The target was uracil phosphoribosyltransferase from Candidatus Uhrbacteria.

Target sequence: MSITVSQHPIVRTALTHLRDKKTTPEVFRRELHRLSQVLAVDATQHLVIDGYSVQTPLAKAPGFELSGQQALIPIMRAGSGMLAAFLGFLPNAYVWHMTMSRNEETLEPEFHGSKVPAKIAPNIDTCFILDPMLATGGSACLAIDYVKKAGAERIVFVGVLGAPEGAARLQNAHPDVPIIIGAMDERLNEHGYIMPGLGDAGDRLFPTT

Starting antibody Fv, with heavy chain (HC) and light chain (LC) each numbered sequentially: VH: QVQLQESGPGLVKPSETLSLTCTVSGFSISSYNIHWVRQAPGKGLEWLGVILSSGVTRYNTPFTSRLTISVDTSKNQFSLKLSSVTAADTAVYYCARDDGLAFDHWGQGTLVTVSS VL: EIVLTQSPDFQSVTPKEKVTITCRASQSVYSILHWYQQKPDQSPKLLIKHASTLQSGIPSRFSGSGSGTDFTLTINSLEAEDAATYYCQQSFKLQPTFGQGTKLEIK

Folding the sequences together gives this model.
């Protein structure tokens, strides 16, 4: 089980724009989308395929289809910024938003609700959890715990930035879950923010002030 | 005050099961992971396993067939059982609390000698 | 498994001198490396967490540095009570591992 840190030139250059404090929300959204498309390629390598025979205009050929259905689970708000890129690859996927916030005194996540069904149907082969920021790892672990309790068999976590602290926490708690991130930053600060980071991804995507 | 205290028999016969208890106080056992570490006389530290706050256990690879870690929340106690012991299992056994991936509090340790 | 190799294994040091101990990891652990002090017949005591963060209650003469594979514990102006064995530990990967230890004695 491993952590994949993307080395793709598009991820590295798009991430630079996400880091830049001068980047407007409009540009931030576009660059996050570009970056997420590349990460979706890496993440969807975990999908399972089944064989079948397909008829071309000239001949029969071996073909493949995705095994079962897939689900996309954005951790709100920031996770929604990755969603369109994944839907581009998986247009028939279920979308099960999950809402959490962080208690700023304890730095632990607080669950506020989810569209994940209480029991995930057995035809759902793979669930992708989308959160740009793998900081303390608390939100990711809580989300994965919830989805496992609902019966998910294959889970993949996808983020833009990780801190070593959060990546280690997630890897220790869920070694069966592949972790795909755009970069591993240096550390968390005393307030649990990724350093050097990119600020608050939710606020940069969806300003409310 | 955060405290951890190991207890158990000091002598165990070969092929039997070593059984230890770690009693904790001063923190919520539902919020922390508890590790077991041992140290043979004159040797370094060896990680044995962990029980996560979720109840999930993870064991060091050589011990997966012999080691069981559990918790009794009503007694604030963690247990370690190591089956089929040999002289190589003679060591001081520690429990330790994990806070942010570092072991910030350790018990005093208990020596277990495996001898006939 | 991530192997941590400490250097030196043993060092005899005069009080008030500066001491450095190194820890080299077989693969990157980023900053998720910790330092412990163990005095004879005592349990280990956390000194430094996450490569460089001093644990509460630990004297400021202790400091840590490094990232990736190379880490250093420094004791500025060694005191007699610092005679102990020092261990590095990584917890970045599942199955935390410890270095073999560095024993410091006072001359």

All structures and binding outcomes here were predicted by computation, and none was measured.

Round 1 changed the binder by HC D98->E, at a CDR-H3 position that had no consistent contact with the target. What followed for predicted binding was enhancement, and this variant became the running best. The glutamate made no consistent contact either, although LC L94 now rested against target N172. The longer side chain, with the same charge, may have adjusted the neighbouring loops, but the contacts offered no direct explanation.

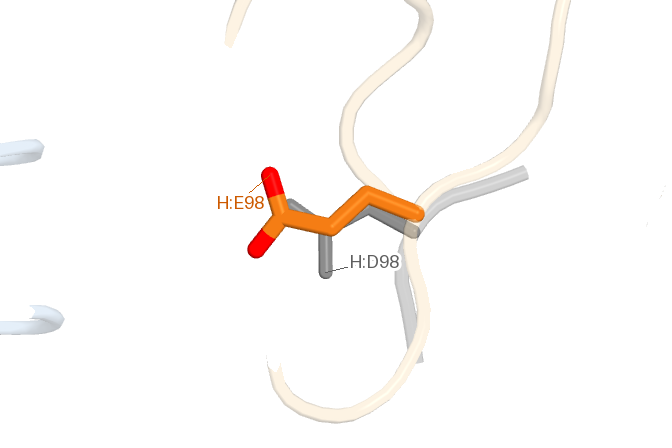
HC D98->E, with the old side chain in gray and the new one in orange; target residues, blue in close-ups, are too distant to appear here. Only one of the repeated predictions is pictured each time, with dashes for its possible hydrogen bonds; the text counts only contacts that most of the models share.

Round 2 tried HC L52->E in CDR-H2, where the leucine lay against target A173. With this swap, predicted binding weakened sharply. The antibody could no longer be placed reliably on the target. A likely reason was that a carboxylate is costly to pull out of water, and an alanine methyl group offers it nothing in return.

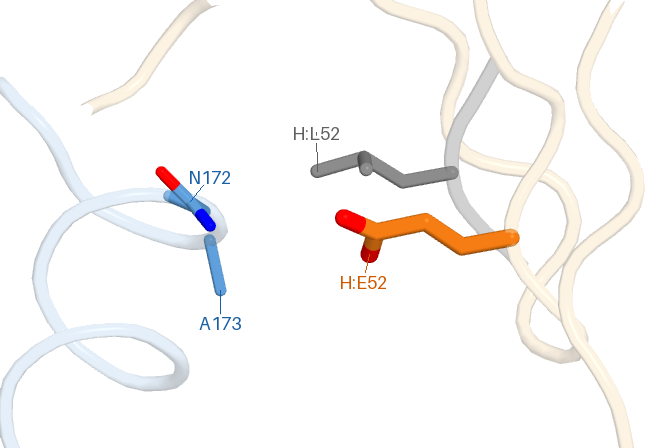
HC L52->E beside target N172 and A173.

Round 3 combined HC L52->T with LC F92->V. The leucine touched target A173, while the CDR-L3 phenylalanine nestled against target I3, P164 and M184 and hydrogen-bonded through its backbone to target Q171. The pair went down as a large predicted regression from the running best. No dependable binding arrangement emerged. Both replacements were smaller and probably gave up nonpolar contact, but their effects could not be separated.

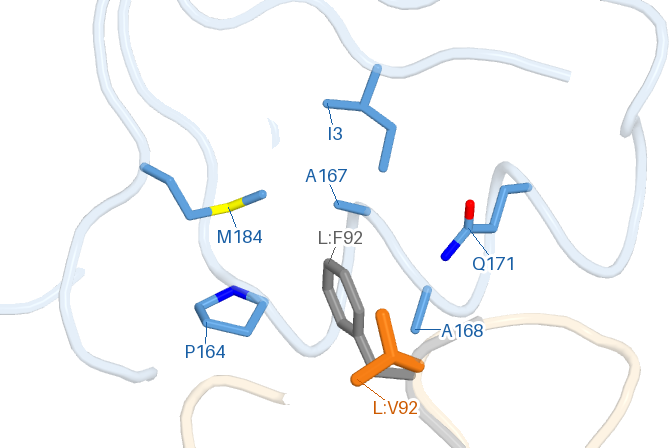
LC F92->V laid onto the earlier design's pose, with target I3, P164, A167, A168, Q171 and M184.

Round 4 evaluated LC Y30->F in CDR-L1, where the tyrosine leaned on target P164 and M184. This binder was predicted to bind more weakly than the running best. The phenylalanine kept both contacts, but LC F92 lost touch with target M184. Since only a hydroxyl had been removed, that group may have helped to position the rings around the methionine.

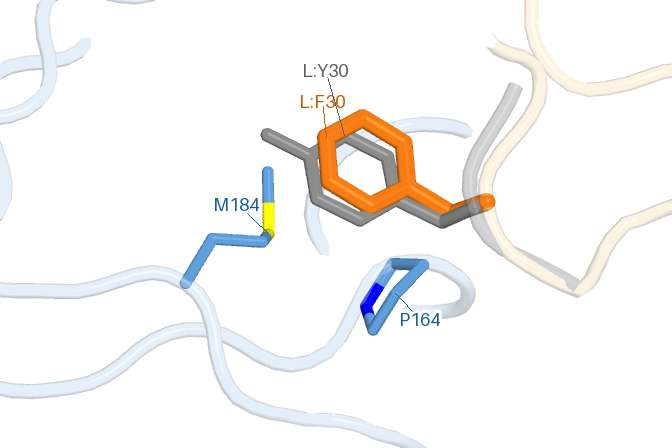
LC Y30->F with target P164 and M184.

Round 5 paired HC R58->Y with LC Y30->I. The CDR-H2 arginine lay along target P175, and the CDR-L1 tyrosine covered target P164 and M184. Computed affinity after these swaps stood far below that of the running best. The modelled complex was too uncertain to read. A branched isoleucine may have been a poor substitute for a flat ring, though losing the arginine could have mattered just as much.

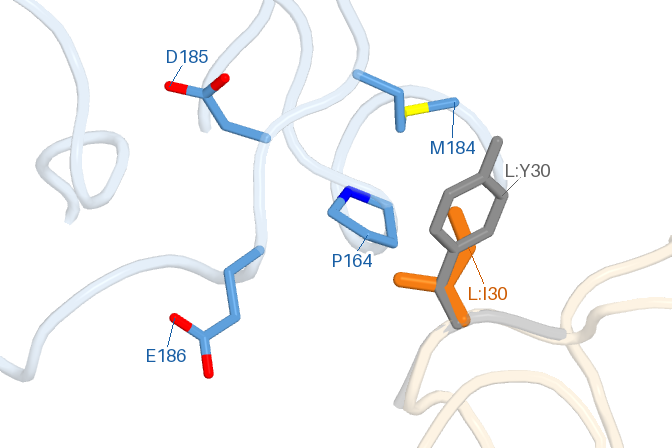
LC Y30->I laid onto the earlier design's pose, with target P164, M184, D185 and E186.

In round 6 the binder was changed by LC S31->R, replacing a CDR-L1 serine that only grazed target E186. The predicted result was enhanced binding, and the swap joined HC E98 in the running best. The arginine reached far enough to lie against target R187. Arginines can pack together despite their shared charge, and the nearby acidic target residues E165 and E186 plausibly made a positive side chain welcome.

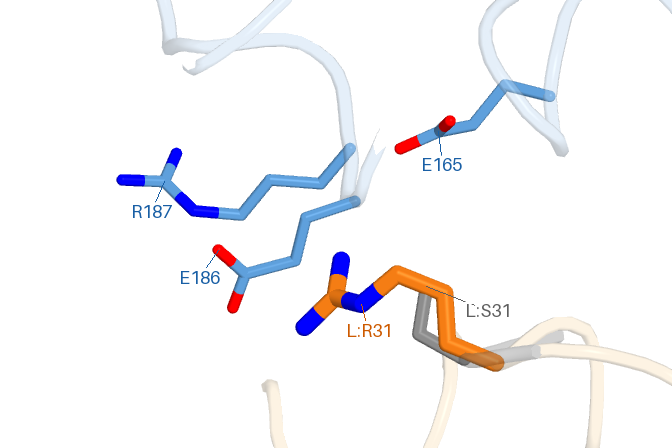
LC S31->R with target E165, E186 and R187.

Round 7 introduced HC L101->K in CDR-H3, where the leucine sat against E165 and A168 on a target helix. With lysine there, modelled binding weakened greatly, and no trustworthy placement was found. A neighbouring glutamate does not guarantee a useful salt bridge. The leucine probably used the nonpolar part of that surface, where a partly buried charge would be expensive.

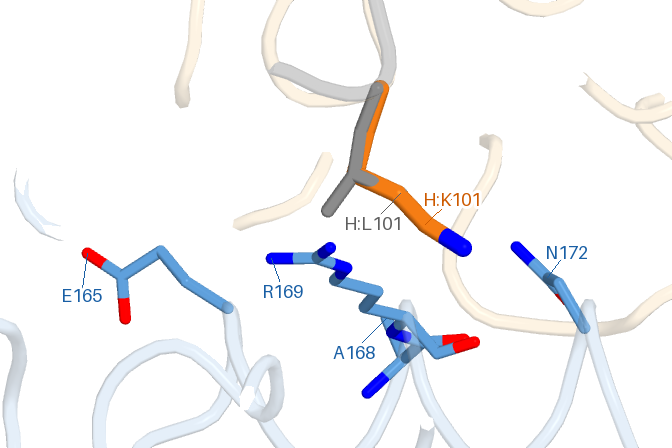
HC L101->K laid onto the earlier design's pose, with target E165, A168, R169 and N172.

Round 8 made the swap LC S91->D in CDR-L3, where the serine's backbone hydrogen-bonded to target N172. This entry was a steep regression from the running best in predicted binding. The antibody's position became uncertain. Although aspartate has the same backbone, its larger, charged side chain may have disturbed the loop that presented the bond.

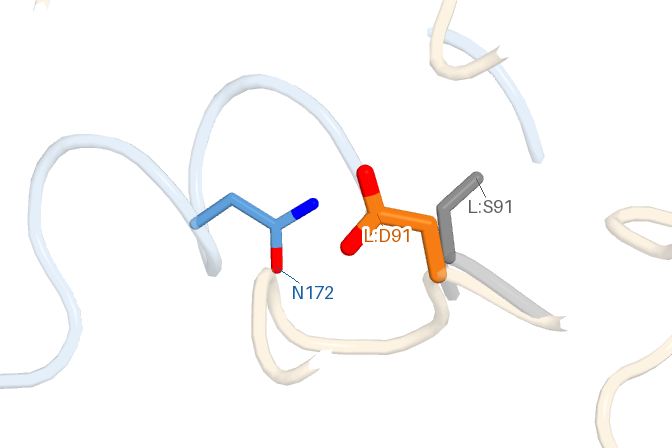
LC S91->D laid onto the earlier design's pose, with target N172.

Round 9 evaluated LC H50->N, at a CDR-L2 histidine that just brushed target E165. The variant was expected to bind about as strongly as the running best, and it was not carried forward. The asparagine brushed the same glutamate, while elsewhere HC R58 came near the like charge of target K148. Such a marginal contact apparently gave little reason to prefer either polar side chain.

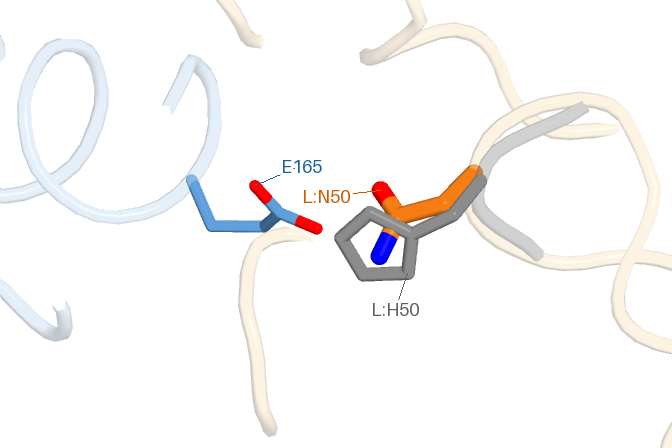
LC H50->N beside target E165.

Round 10 joined HC L52->M to LC I32->K. The leucine met target A173, and the CDR-L1 isoleucine fitted against target P164, E165 and A168. Predicted affinity afterwards stood far below that of the running best, with no credible docking to inspect. Placing a charge in the isoleucine's snug site looked chemically harsher than exchanging leucine for methionine, but this round alone could not assign the loss.

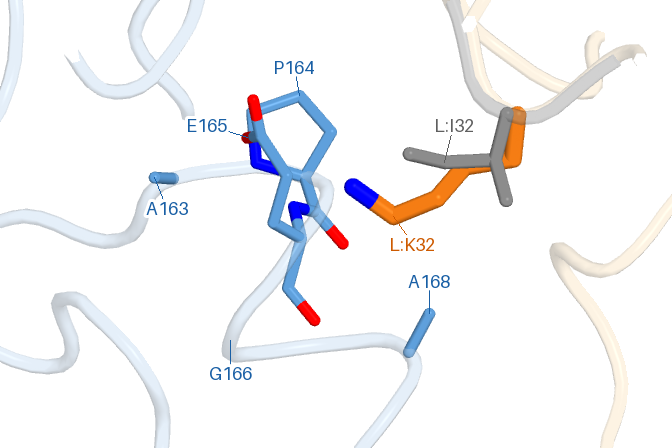
LC I32->K laid onto the earlier design's pose, with target A163, P164, E165, G166 and A168.

Round 11 altered the binder by LC F92->Y. In the running best, this ring contacted target I3, A168 and M184, and its backbone bonded to target Q171. What followed was a severe impairment of computed binding. The tyrosine kept the backbone hydrogen bond but lost the side-chain packing. The hydrophobic patch seemingly had neither room nor a polar partner for an added hydroxyl.

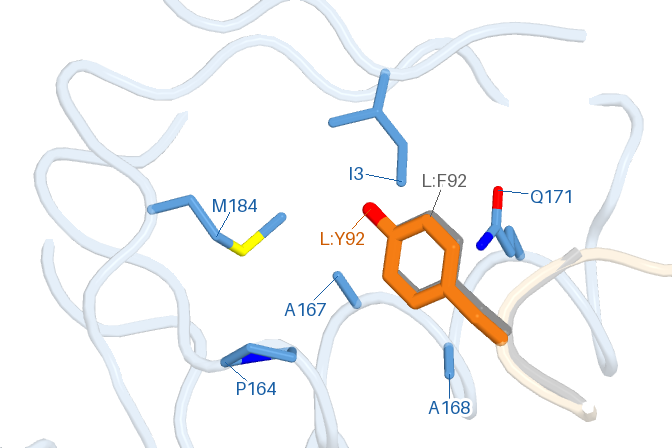
LC F92->Y among target I3, P164, A167, A168, Q171 and M184.

Round 12 tested LC I32->F, at the isoleucine lodged against target P164, E165 and A168. With phenylalanine, binding was predicted to weaken drastically. The model gave no reliable view of the new contacts. Hydrophobicity alone appeared insufficient here, probably because a rigid ring was too bulky for the space beside the helix.

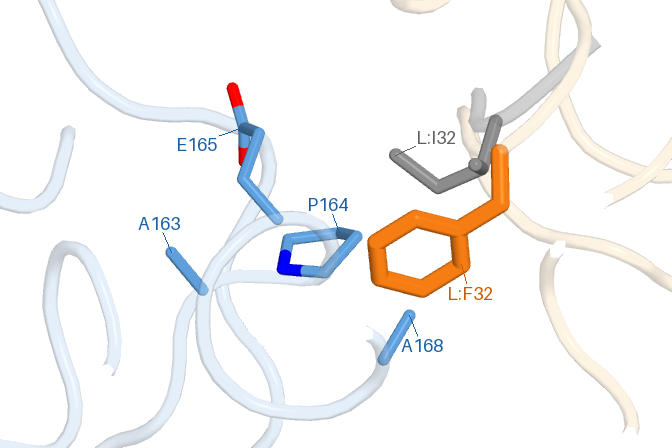
LC I32->F with target A163, P164, E165 and A168.

Round 13 brought in LC K93->P, where the CDR-L3 lysine made only glancing contact with target Q171 and N172. The swap registered as a major predicted regression from the running best, and the binding orientation was left in doubt. Proline restricts the backbone and removes its amide hydrogen, so it may have distorted the stretch in which LC S91 and LC F92 formed their hydrogen bonds.

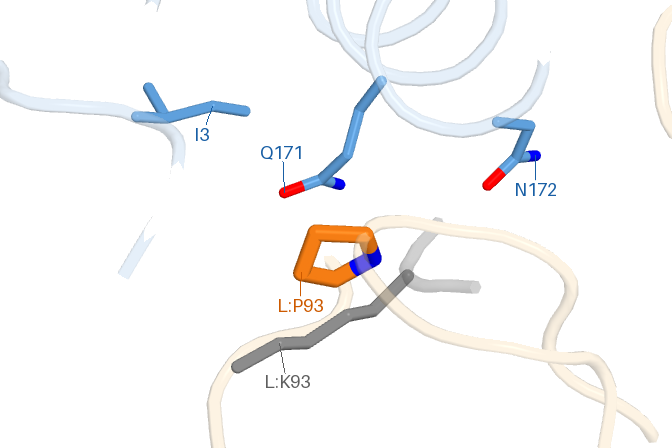
LC K93->P laid onto the earlier design's pose, with target I3, Q171 and N172.

Round 14 evaluated HC L101->Y, replacing the leucine that pressed on target E165 and A168. This binder was computed to bind far more weakly than the running best. It settled into no convincing complex. Taken with the lysine variant, the result suggested a site suited to a compact nonpolar side chain, with little tolerance for charge or bulk.

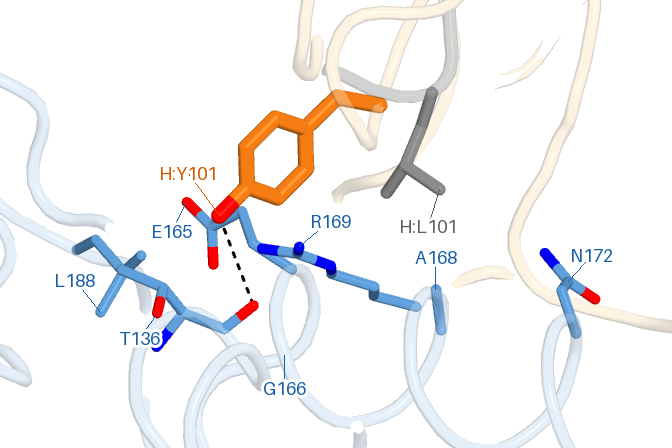
HC L101->Y with target T136, E165, G166, A168, R169, N172 and L188.

Round 15 applied LC I32->K alone, again removing the isoleucine that touched target P164, E165 and A168. Modelled affinity stood far beneath that of the running best, and the interface could not be resolved with confidence. Lysine was thus enough for a large loss without the methionine of round 10. Like phenylalanine, it probably fitted poorly into a short nonpolar niche.

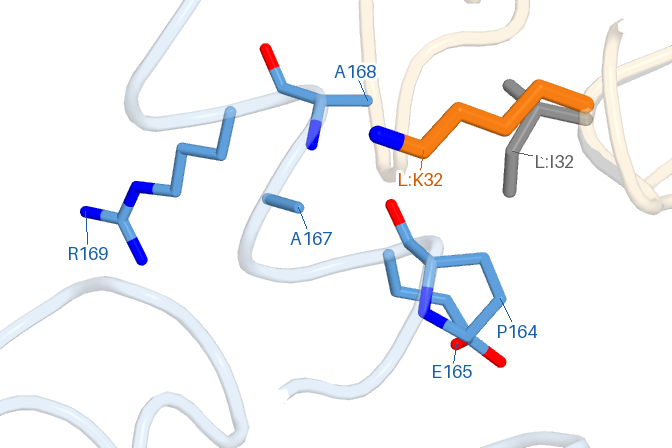
LC I32->K laid onto the earlier design's pose, with target P164, E165, A167, A168 and R169.

In round 16 the binder was changed by LC R31->E, reversing the charge of the residue that lay against target R187. Heavy impairment of predicted binding followed. The glutamate touched target P164 and R187 but sat close to the like charge of target E165. Meanwhile LC F92 gained contact with target P164 and lost target I3. Repulsion between the glutamates was a likely cause, consistent with arginine ranking above serine and glutamate falling far behind arginine.

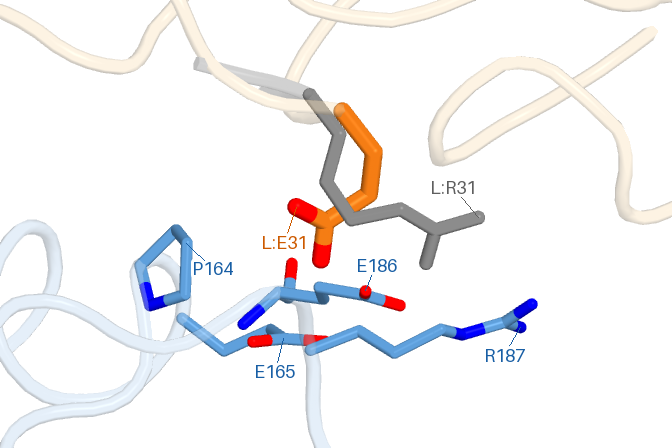
LC R31->E with target P164, E165, E186 and R187.

Round 17 combined HC L52->Y with LC Q95->L. The leucine rested on target A173, while the CDR-L3 glutamine had no persistent target contact. With both swaps, predicted binding improved, and the pair entered the running best. HC Y52 kept the contact with target A173 and added a hydrogen bond to the backbone of target N172. LC L95 made no persistent contact, but LC K93 now settled against target Q171. The tyrosine's mix of packing and hydrogen bonding offered a plausible explanation, although an indirect contribution from LC L95 could not be excluded.

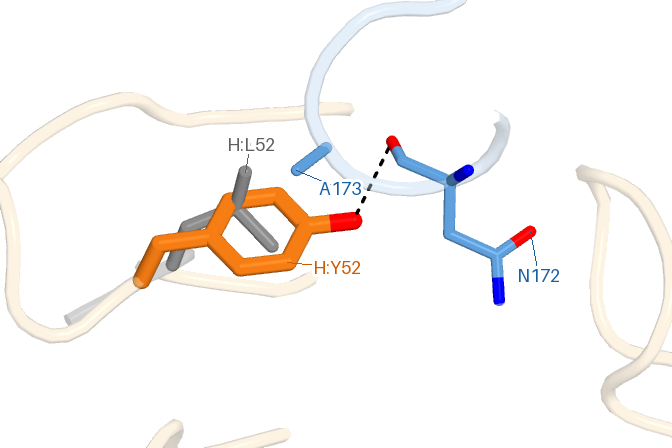
HC L52->Y beside target N172 and A173.

The best design of the series carried HC D98->E, LC S31->R, HC L52->Y and LC Q95->L. It ranked far above the start in predicted binding, and its interface was modelled with confidence.

Its sequence: VH: QVQLQESGPGLVKPSETLSLTCTVSGFSISSYNIHWVRQAPGKGLEWLGVIYSSGVTRYNTPFTSRLTISVDTSKNQFSLKLSSVTAADTAVYYCAREDGLAFDHWGQGTLVTVSS VL: EIVLTQSPDFQSVTPKEKVTITCRASQSVYRILHWYQQKPDQSPKLLIKHASTLQSGIPSRFSGSGSGTDFTLTINSLEAEDAATYYCQQSFKLLPTFGQGTKLEIK

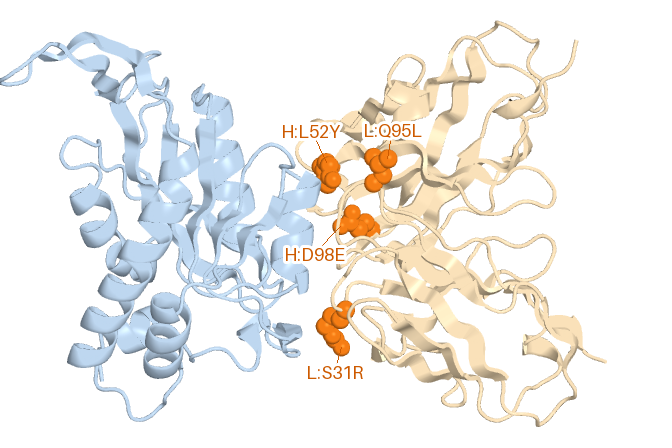
The whole final complex, with the target in pale blue, the binder in pale orange and the side chains that differ from the start as orange spheres.

The predictions favored a binder that fitted closely along the target's helical stretch from P164 to A173. They preferred medium-sized aliphatic side chains at LC I32, against target P164, E165 and A168, and at HC L101, against target E165, A168 and R169. Aromatic preferences depended on the site: phenylalanine at LC 92 for target I3, A168 and M184, but tyrosine at LC 30 for target P164 and M184.

Around that core, the favored design used polar contacts. LC R31 formed a salt bridge with target E165 in the final model while still lying against target R187. The backbones of LC S91 and LC L94 bonded to target N172, and that of LC F92 to target Q171. HC Y52 and HC R58 bonded to the target backbone at N172 and A173 respectively, though neither residue's contribution was isolated. Glutamate was also preferred to aspartate at HC 98, for reasons the contacts left unclear.

The predictions argued against lysine or an aromatic ring at LC 32 and HC 101, an acidic side chain at LC 31, LC 91 or HC 52, an added hydroxyl at LC 92, and proline at LC 93. Overall, they favored keeping the nonpolar core and the CDR-L3 backbone intact while matching the target's charges and hydrogen-bonding groups at the edges.